Interviewer: A tyrosine on a strand of the target, dynein light chain from Cyclophyllidea, offers the starting nanobody both its ring and its backbone.

The target sequence is: MGDERIINIQTDMTDDRRQDMEQIVADAARTSGLSNIRAIASTVKSECDSRYGGNWHCHVGDFFGSSFPYEANTYFYAEMSNICVLVYKYL

The starting nanobody is: QVQLAETGGGLVQPGGARTLSCAASESITSFDAMGWYRQAPGKPRELVAEISSDGSTKYGDSLKGRFTISRDNAANTVNLQMNNLAPEDTALYYCNARVPGEPGQIIYWGQGTQVTVSS

Computed backbone of the complex, before any changes:
């Protein structure tokens, strides 16, 4: 049984959206399991598209650098166990 | 937090012209680019015009050279001159700004201004 804590959050989201995102990410990881990173990414993206509309993106992995354009109030990065989750909206 | 305000929309007859203006709440000299997009009902949002900090411009493919974007740093605005308007140009026109940020460029949008070309 794993403990899935979200730490090291970096985001420009408002508090309400940030809290939603934390729950979305935690739920996706719980449902899919931490080793199924493709399913986590797909689930997070689908939930964001459904809740917020538009074209959301999610990347999940254990170590990466990134640089990308994103809409204000849509950037979310966090760590969970030994994986990193990156979420944002662009076009 | 950047705020963008579009003005200049309204009803226009076919063949007519109209200038849209976008005012920014912060100095636009520090932005990477500003631009205009439009969205008609049931269609995806599409690029109309973009002007970069170095003055270079880019236009959407469907405009046939009828639109011109310009930037006025002193007035802190970006303007879109639209000529020879047709019913297919009817859309909600949005201003955007591409601003340096972390981990990359942050995109801000205005609320949009409606342009309606009567049949």
């Amino acid at each position: 049984m794993g403990d899935e804590r979200i730490i090291n959050i970096q985001t420009d989201m408002t508090d309400d959206r940030r809290q939603d995102m934390e729950q979305i990410v935690a739920d996706a990881a719980r449902t899919s399991g931490l080793s199924n990173i493709r399913a986590i990414a797909s689930t997070v993206k689908s939930e964001c598209d459904s809740r917020y509309g538009g074209n959301w993106h999610c990347h999940v992995g254990d170590f990466f650098g990134s640089s990308f354009p994103y809409e204000a109030n849509t950037y979310f990065y966090a760590e969970m166990s030994n994986i990193c989750v990156l979420v944002y909206k662009y076009l | 937090q950047v705020q963008l305000a579009e003005t200049g929309g309204g009803l226009v007859q076919p063949g007519g012209a109209r200038t849209l203006s976008c005012a920014a709440s912060e100095s636009i000299t520090s932005f990477d680019a500003m631009g205009w997009y439009r969205q008609a009902p049931g269609k995806p949002r599409e690029l109309v015009a973009e002007i970069s900090s170095d003055g270079s411009t880019k236009y959407g493919d469907s405009l046939k050279g009828r639109f011109t974007i310009s930037r006025d740093n002193a007035a802190n605005t970006v303007n879109l001159q639209m000529n020879n308007l047709a019913p297919e140009d009817t859309a909600l026109y949005y201003c955007n700004a591409r601003v340096p940020g972390e981990p990359g460029q942050i995109i801000y949008w205005g609320q949009g201004t409606q342009v309606t070309v009567s049949s």

How do they meet?

Designer: Every structure and every gain or loss here is a computational estimate, not a measurement. Numbering is sequential along each chain, with no antibody scheme, so positions from 98 upward always belong to the binder. Its CDR3 loop lies along the target strand from Phe68 to Glu71. Gln105 and Ile107 make backbone hydrogen bonds with that tyrosine, Tyr70, and Ile107 also bonds to target Ala72. Each design is compared with the best so far, the parent sequence.

Interviewer: Gain, loss or no change from G104W with Q105K?

Designer: A large predicted loss. Gly104 only grazes target Ser67, Phe68 and Tyr70, while Gln105 rests on Pro69. The variant has no reliable placement. Tryptophan may crowd the strand, but either replacement could be responsible.

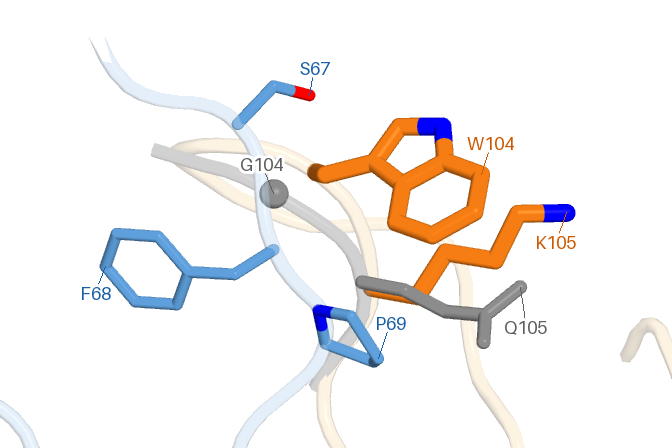
G104W and Q105K near Ser67, Phe68 and Pro69, with old side chains gray, new ones orange and target residues blue. Throughout, dashed lines are the polar contacts of just the one model drawn; the text follows the consensus of the predictions, so the two can differ.

Interviewer: Does Q105V with I107H represent an improvement?

Designer: No, a large predicted regression. Both positions pair with the target backbone in the parent sequence, and Ile107 lies against Tyr70 and Tyr90. Polar histidine may suit that surface poorly, though no dependable complex emerges to show it.

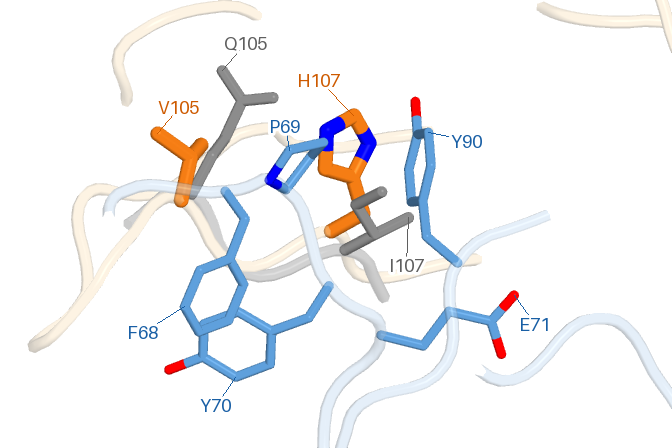
Q105V and I107H beside target Pro69, Tyr70 and Tyr90.

Interviewer: Is binding preserved, improved or reduced following P103W and Q105E?

Designer: Improved, by prediction. Pro103 bonds to target Ser67 and touches Phe68, Tyr70 and Tyr75. Tryptophan keeps the tyrosines and reaches Gln10 and Thr11 instead of Ser67 and Phe68. Glu105 adds a backbone bond with Phe68, and Ile107 gains Pro69, although Glu102 loses its bond to Tyr70. Broader coverage and longer strand pairing plausibly help, and both replacements carry forward.

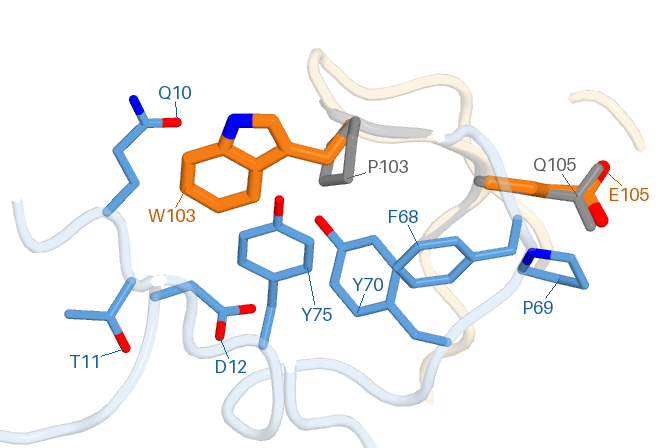
P103W and Q105E with target Gln10, Thr11, Phe68, Tyr70 and Tyr75.

Interviewer: Explain what E105K with I106D does.

Designer: It severely impairs predicted binding. One replacement reverses the charge beside target Pro69, and the other puts a carboxylate where isoleucine covers Tyr70 and Ala72. Burying that charge could be costly, but the variant's position is too uncertain to tell.

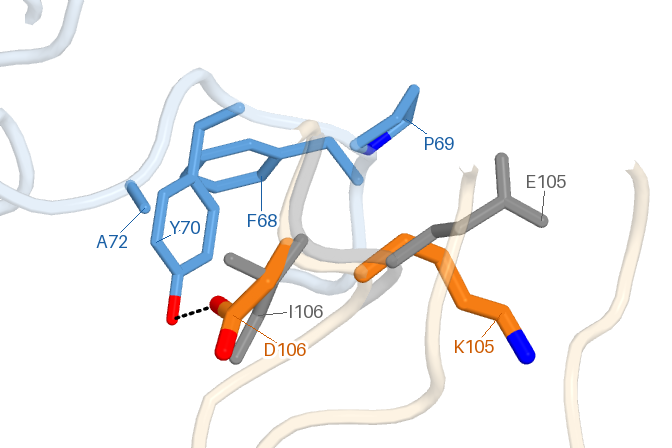
E105K and I106D near target Pro69, Tyr70 and Ala72.

Interviewer: Gain or loss from E105V and I107Y?

Designer: A predicted loss. Valine keeps glutamate's contacts. Tyr107 retains the backbone bonds and touches target Pro69 and Tyr90, but loses the packing on Tyr70. A flat ring may fit there less well than a branched aliphatic side chain.

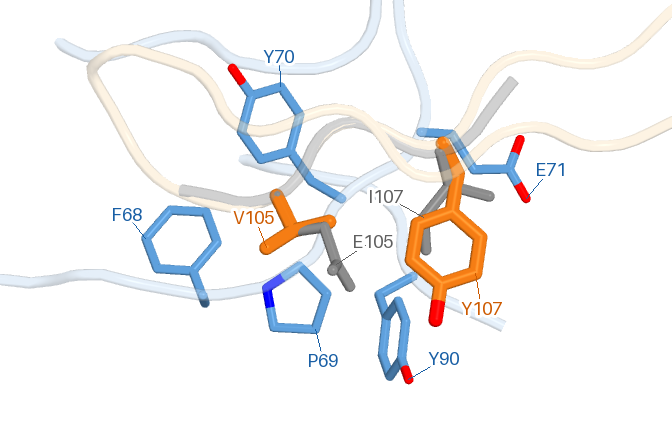
E105V and I107Y beside target Pro69, Tyr70 and Tyr90.

Interviewer: Is G104M with E105F an improvement?

Designer: No, a steep computed regression, with no trustworthy arrangement on the target. Both replacements add hydrophobic bulk where the loop meets target Phe68 and Tyr70, which might obstruct the backbone pairing.

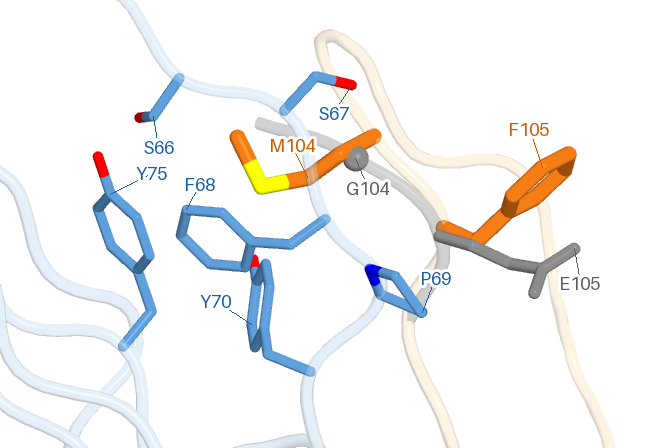
G104M and E105F near target Ser67, Phe68, Pro69 and Tyr70.

Interviewer: Do G104A and E105A preserve, improve or reduce binding?

Designer: They reduce it in the model. Ala105 keeps the backbone bonds, and Ala104 now presses on target Phe68 and Tyr70. Trp103 gains a hydrogen bond to Gln10 and contact with Asp12 but leaves Tyr70. Even a methyl group may displace the neighboring tryptophan, though losing glutamate could also matter.

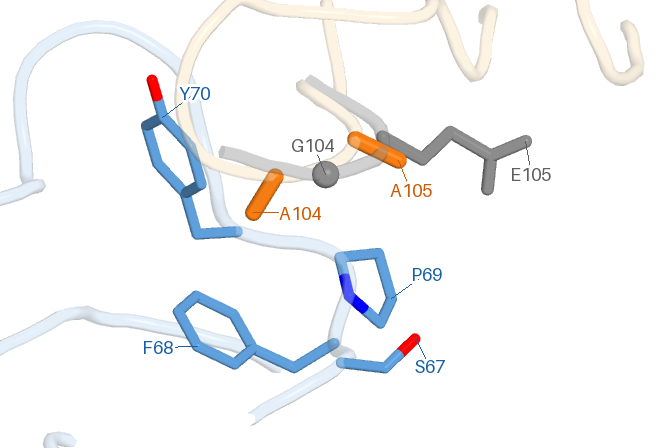
G104A and E105A beside target Phe68, Pro69 and Tyr70.

Interviewer: What does W103V with G104W do?

Designer: It greatly impairs predicted binding, and no credible complex forms. Valine is probably too short to span target Gln10 to Tyr75, and the large ring moves to a position that may have no room for it.

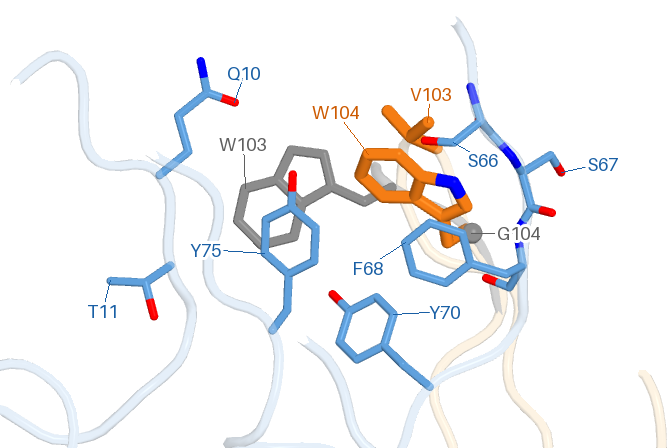
W103V and G104W near target Gln10, Thr11, Phe68, Tyr70 and Tyr75.

Interviewer: Gain, loss or no change from I106A and I107L?

Designer: A predicted gain. Ala106 still touches target Tyr70 and Ala72, and Leu107 keeps all of isoleucine's partners. The difference appears at Trp103, which adds a hydrogen bond to Gln10, packing on Asp12 and a backbone bond with Phe68. Perhaps the trimmer loop seats better. Both replacements join the parent sequence.

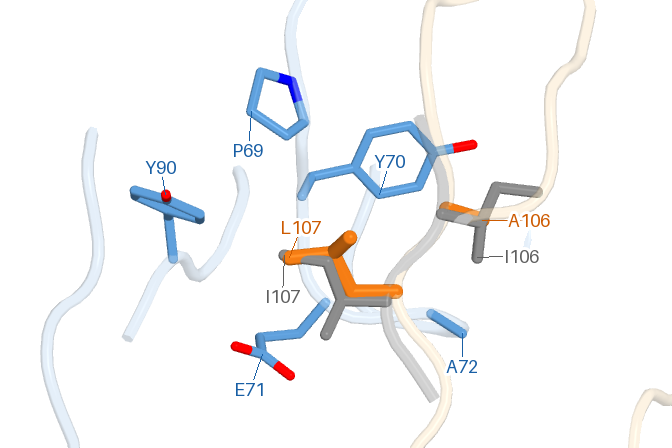
I106A and I107L with target Pro69, Tyr70, Ala72 and Tyr90.

Interviewer: Does W103H with L107I improve binding?

Designer: No, the prediction is a large regression. Ile107 makes the same contacts as leucine. Histidine keeps the Phe68 backbone bond and both nearby tyrosines, even hydrogen bonding to Tyr75, but abandons target Gln10, Thr11 and Asp12. The smaller ring seems unable to cover both sides of the site.

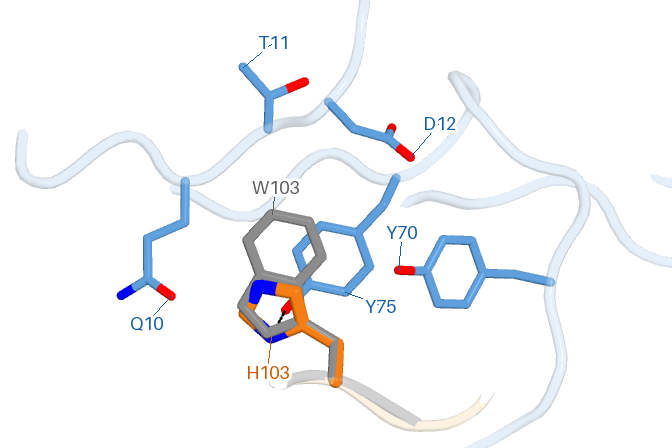
W103H with target Gln10, Thr11, Asp12, Tyr70 and Tyr75.

Interviewer: Is binding preserved, improved or reduced following E105L and A106V?

Designer: Reduced, as computed. Both positions keep their partners, while Leu107 picks up target Glu71 and framework Trp109 picks up Leu91. However, Trp103 loses its backbone bond with Phe68, suggesting that the loop shifts at that end's expense.

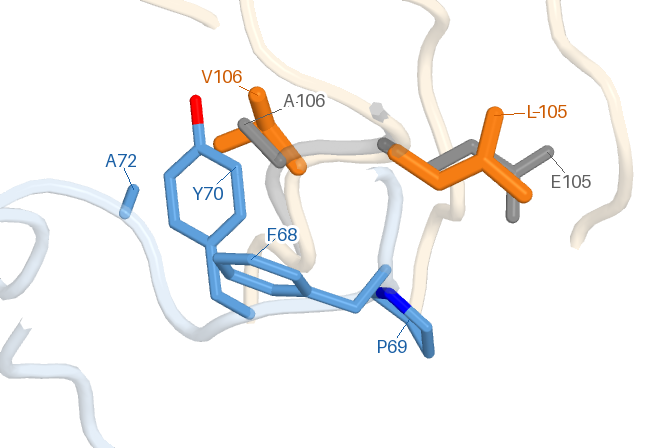
E105L and A106V beside target Phe68, Pro69, Tyr70 and Ala72.

Interviewer: Explain the effect of W103V with Y108V.

Designer: It sharply impairs expected binding, leaving the placement unresolved. The design removes both the broad ring between target Gln10 and Tyr75 and the ring against Ala72. Valine presumably covers too little at one or both spots.

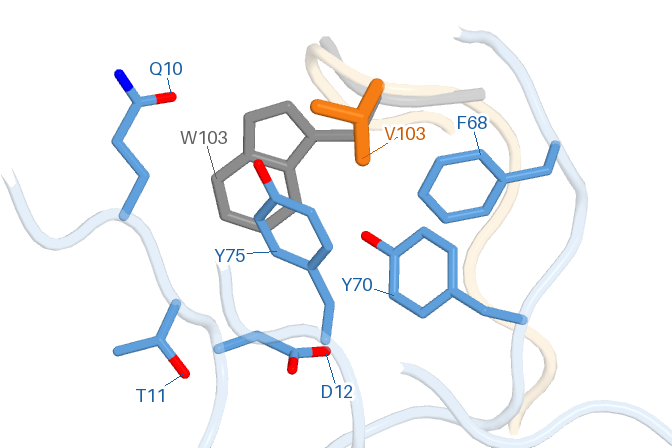
W103V near target Gln10, Thr11, Asp12, Tyr70 and Tyr75.

Interviewer: Gain or loss from W103D and E105V?

Designer: A large predicted loss, and the binder docks differently. Both positions leave the Phe68 strand. Asp103 touches target Ile7 and pairs with the Asn8 backbone, while Val105 pairs with Ile6 and touches Glu22. A small acid is probably a poor substitute for tryptophan among aromatic rings and near Asp12.

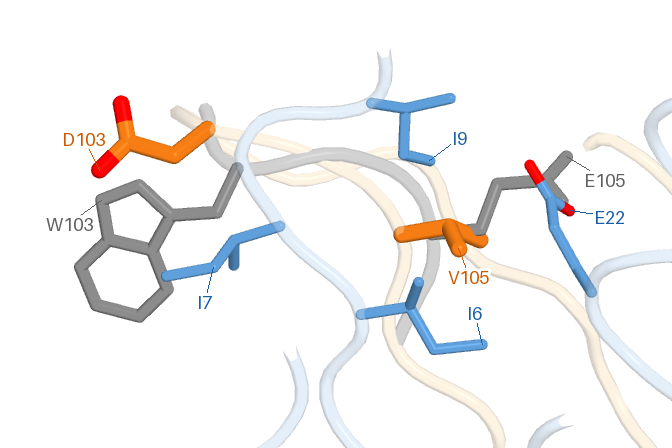
W103D and E105V near target Ile6, Ile7 and Glu22, with the old binder laid onto the new pose.

Interviewer: Is W103K with L107Y an improvement?

Designer: No, a major regression in the model. Lysine bonds to target Gln10 and Phe68 and lies against Phe68 and Tyr75, but misses Thr11, Asp12 and Tyr70. Tyr107 also lacks packing on Tyr70. Glu102 gains a bond to Tyr75, while Trp109 loses one to Glu71. Lysine's length apparently cannot replace a broad ring.

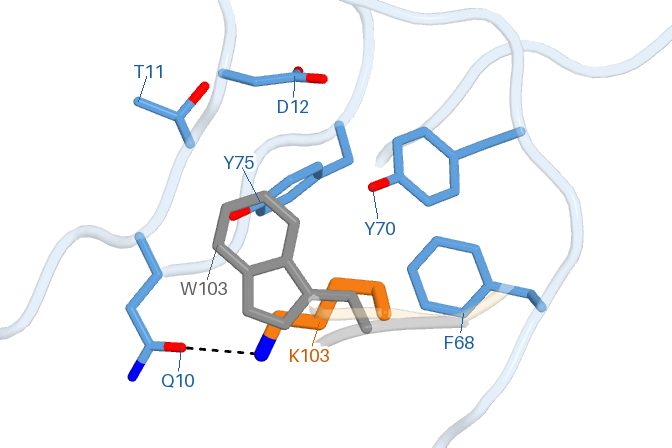
W103K with target Gln10, Thr11, Asp12, Phe68, Tyr70 and Tyr75.

Interviewer: Do G104L and Y108P preserve, improve or reduce binding?

Designer: They greatly reduce predicted binding, with no convincing fit. Leucine adds bulk where glycine just brushes target Ser67 and Phe68. Proline removes the ring on Ala72 and constrains the backbone next to the paired stretch. Either could disrupt the loop.

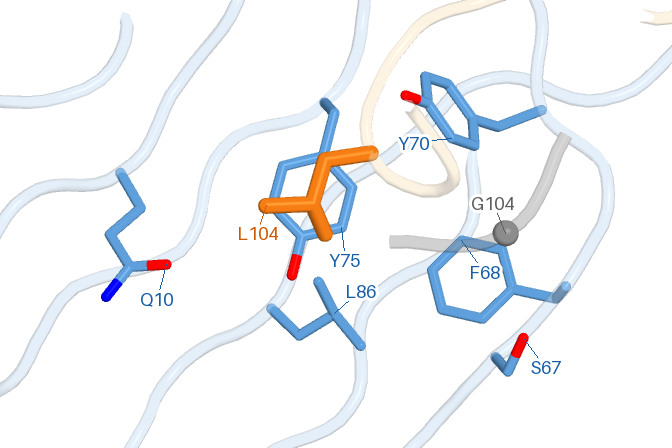
G104L near target Ser67, Phe68 and Tyr70, with the variant laid onto the earlier design's pose.

Interviewer: What does G104N with Y108F do?

Designer: It strongly impairs computed binding. Phe108 still touches target Ala72. Asparagine settles against Ser67, Phe68 and Tyr70 and bonds to the Phe68 backbone, while Trp103 loses its own Phe68 bond and its Tyr70 contact. As with alanine, a side chain at 104 seems to compete with the tryptophan.

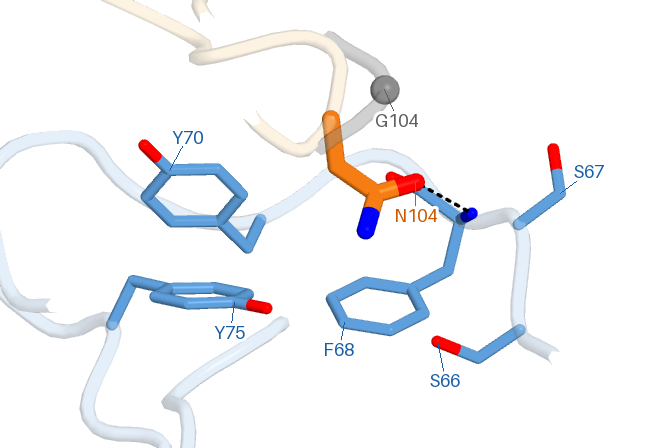
G104N beside target Ser67, Phe68 and Tyr70.

Interviewer: Gain, loss or no change from E102S and L107G?

Designer: A large predicted loss. Glu102 only skims target Gln10, and serine has no lasting partner. Gly107 keeps the backbone bonds but gives up Pro69, Tyr70 and Tyr90, and Trp109 loses its Glu71 bond. The strand pairing likely needs hydrophobic packing alongside it.

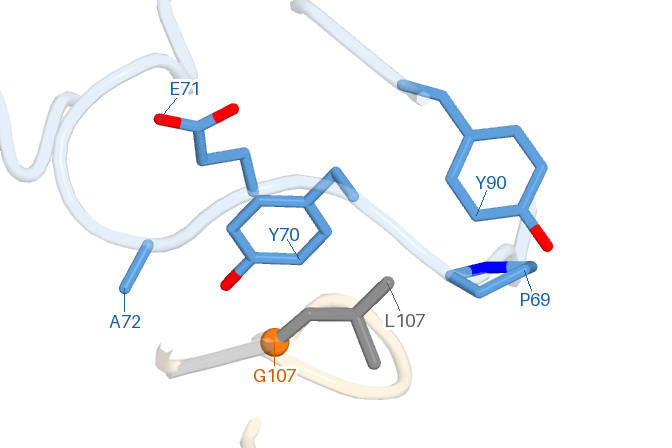
L107G with target Pro69, Tyr70 and Tyr90.

Interviewer: Does W103Q with E105Y represent an improvement?

Designer: No, a large modelled regression. Glutamine bonds to target Ser66 and Tyr75 and lies on Phe68, but loses the Phe68 backbone bond, Tyr70 and the Gln10 loop. Tyr105 keeps its pairing and adds packing on Phe68. These new contacts apparently do not make up for tryptophan's.

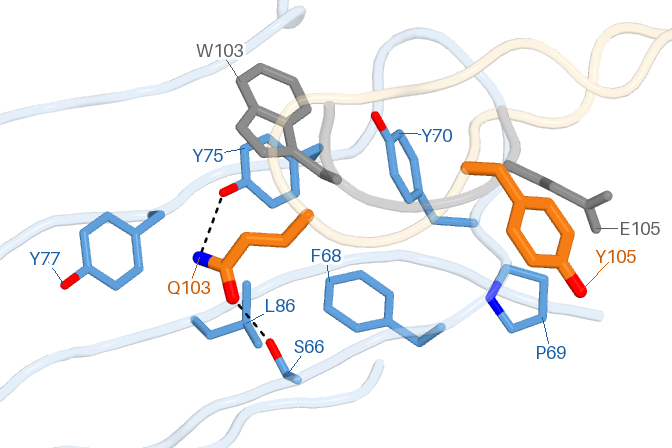
W103Q and E105Y with target Ser66, Phe68, Pro69 and Tyr75.

Interviewer: Is binding preserved, improved or reduced following R98L and G101S?

Designer: Improved, by prediction. Neither original residue holds a steady target contact. Ser101 now hydrogen bonds to target Tyr70, and Leu98 lightly touches Pro69. Trp109 gains Leu91, while Leu107 stops packing on Pro69 and Tyr70. The new bond may help secure the loop, though the two effects cannot be separated. Both replacements are kept.

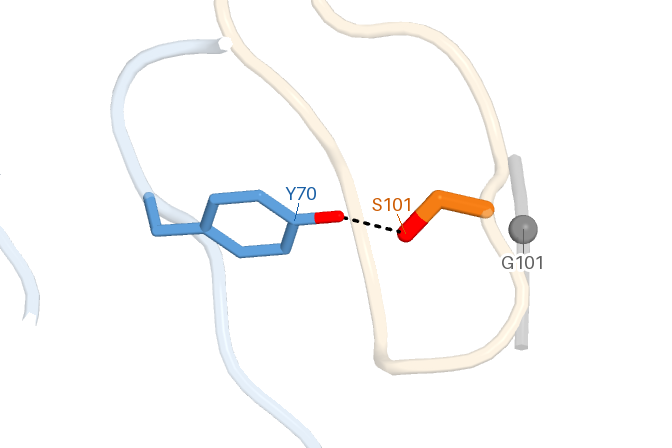
G101S beside target Tyr70.

Interviewer: Which design comes out best overall?

Designer: That one, combining R98L, G101S, P103W, Q105E, I106A and I107L. It is predicted to bind far better than the start, with a confidently modelled interface.

Its sequence is: QVQLAETGGGLVQPGGARTLSCAASESITSFDAMGWYRQAPGKPRELVAEISSDGSTKYGDSLKGRFTISRDNAANTVNLQMNNLAPEDTALYYCNALVPSEWGEALYWGQGTQVTVSS

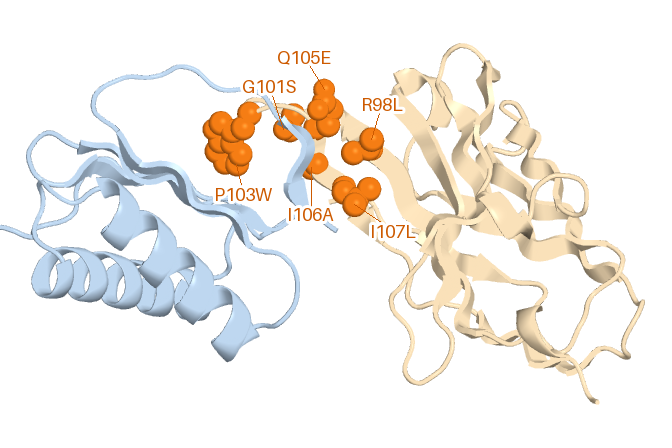
The final complex, with the target pale blue, the binder pale orange and side chains that differ from the start as orange spheres.

Interviewer: What does this target want from a binder?

Designer: The predictions favor a loop whose backbone, at 103, 105 and 107, pairs with target Phe68, Tyr70 and Ala72. They favor tryptophan at 103, bridging the Gln10 loop to Tyr70 and Tyr75, and glycine at 104. Glutamate fares best at 105, though its contacts do not explain why. Alanine suffices at 106, and 107 suits a branched aliphatic side chain such as leucine, which ends up against Glu71, Tyr90 and Leu91.

Around that core, binder Ser101 bonds to Tyr70, Tyr108 covers Ala72, and Trp109 bonds to Glu71. The binder's Trp109 and Tyr37 also touch target Leu91, and its Gln1 bonds to target Asn73.

The predictions disfavor smaller or charged substitutes for Trp103, any side chain at 104, and glycine or rings at 107. Since the replacements all come in pairs, these preferences remain inferences.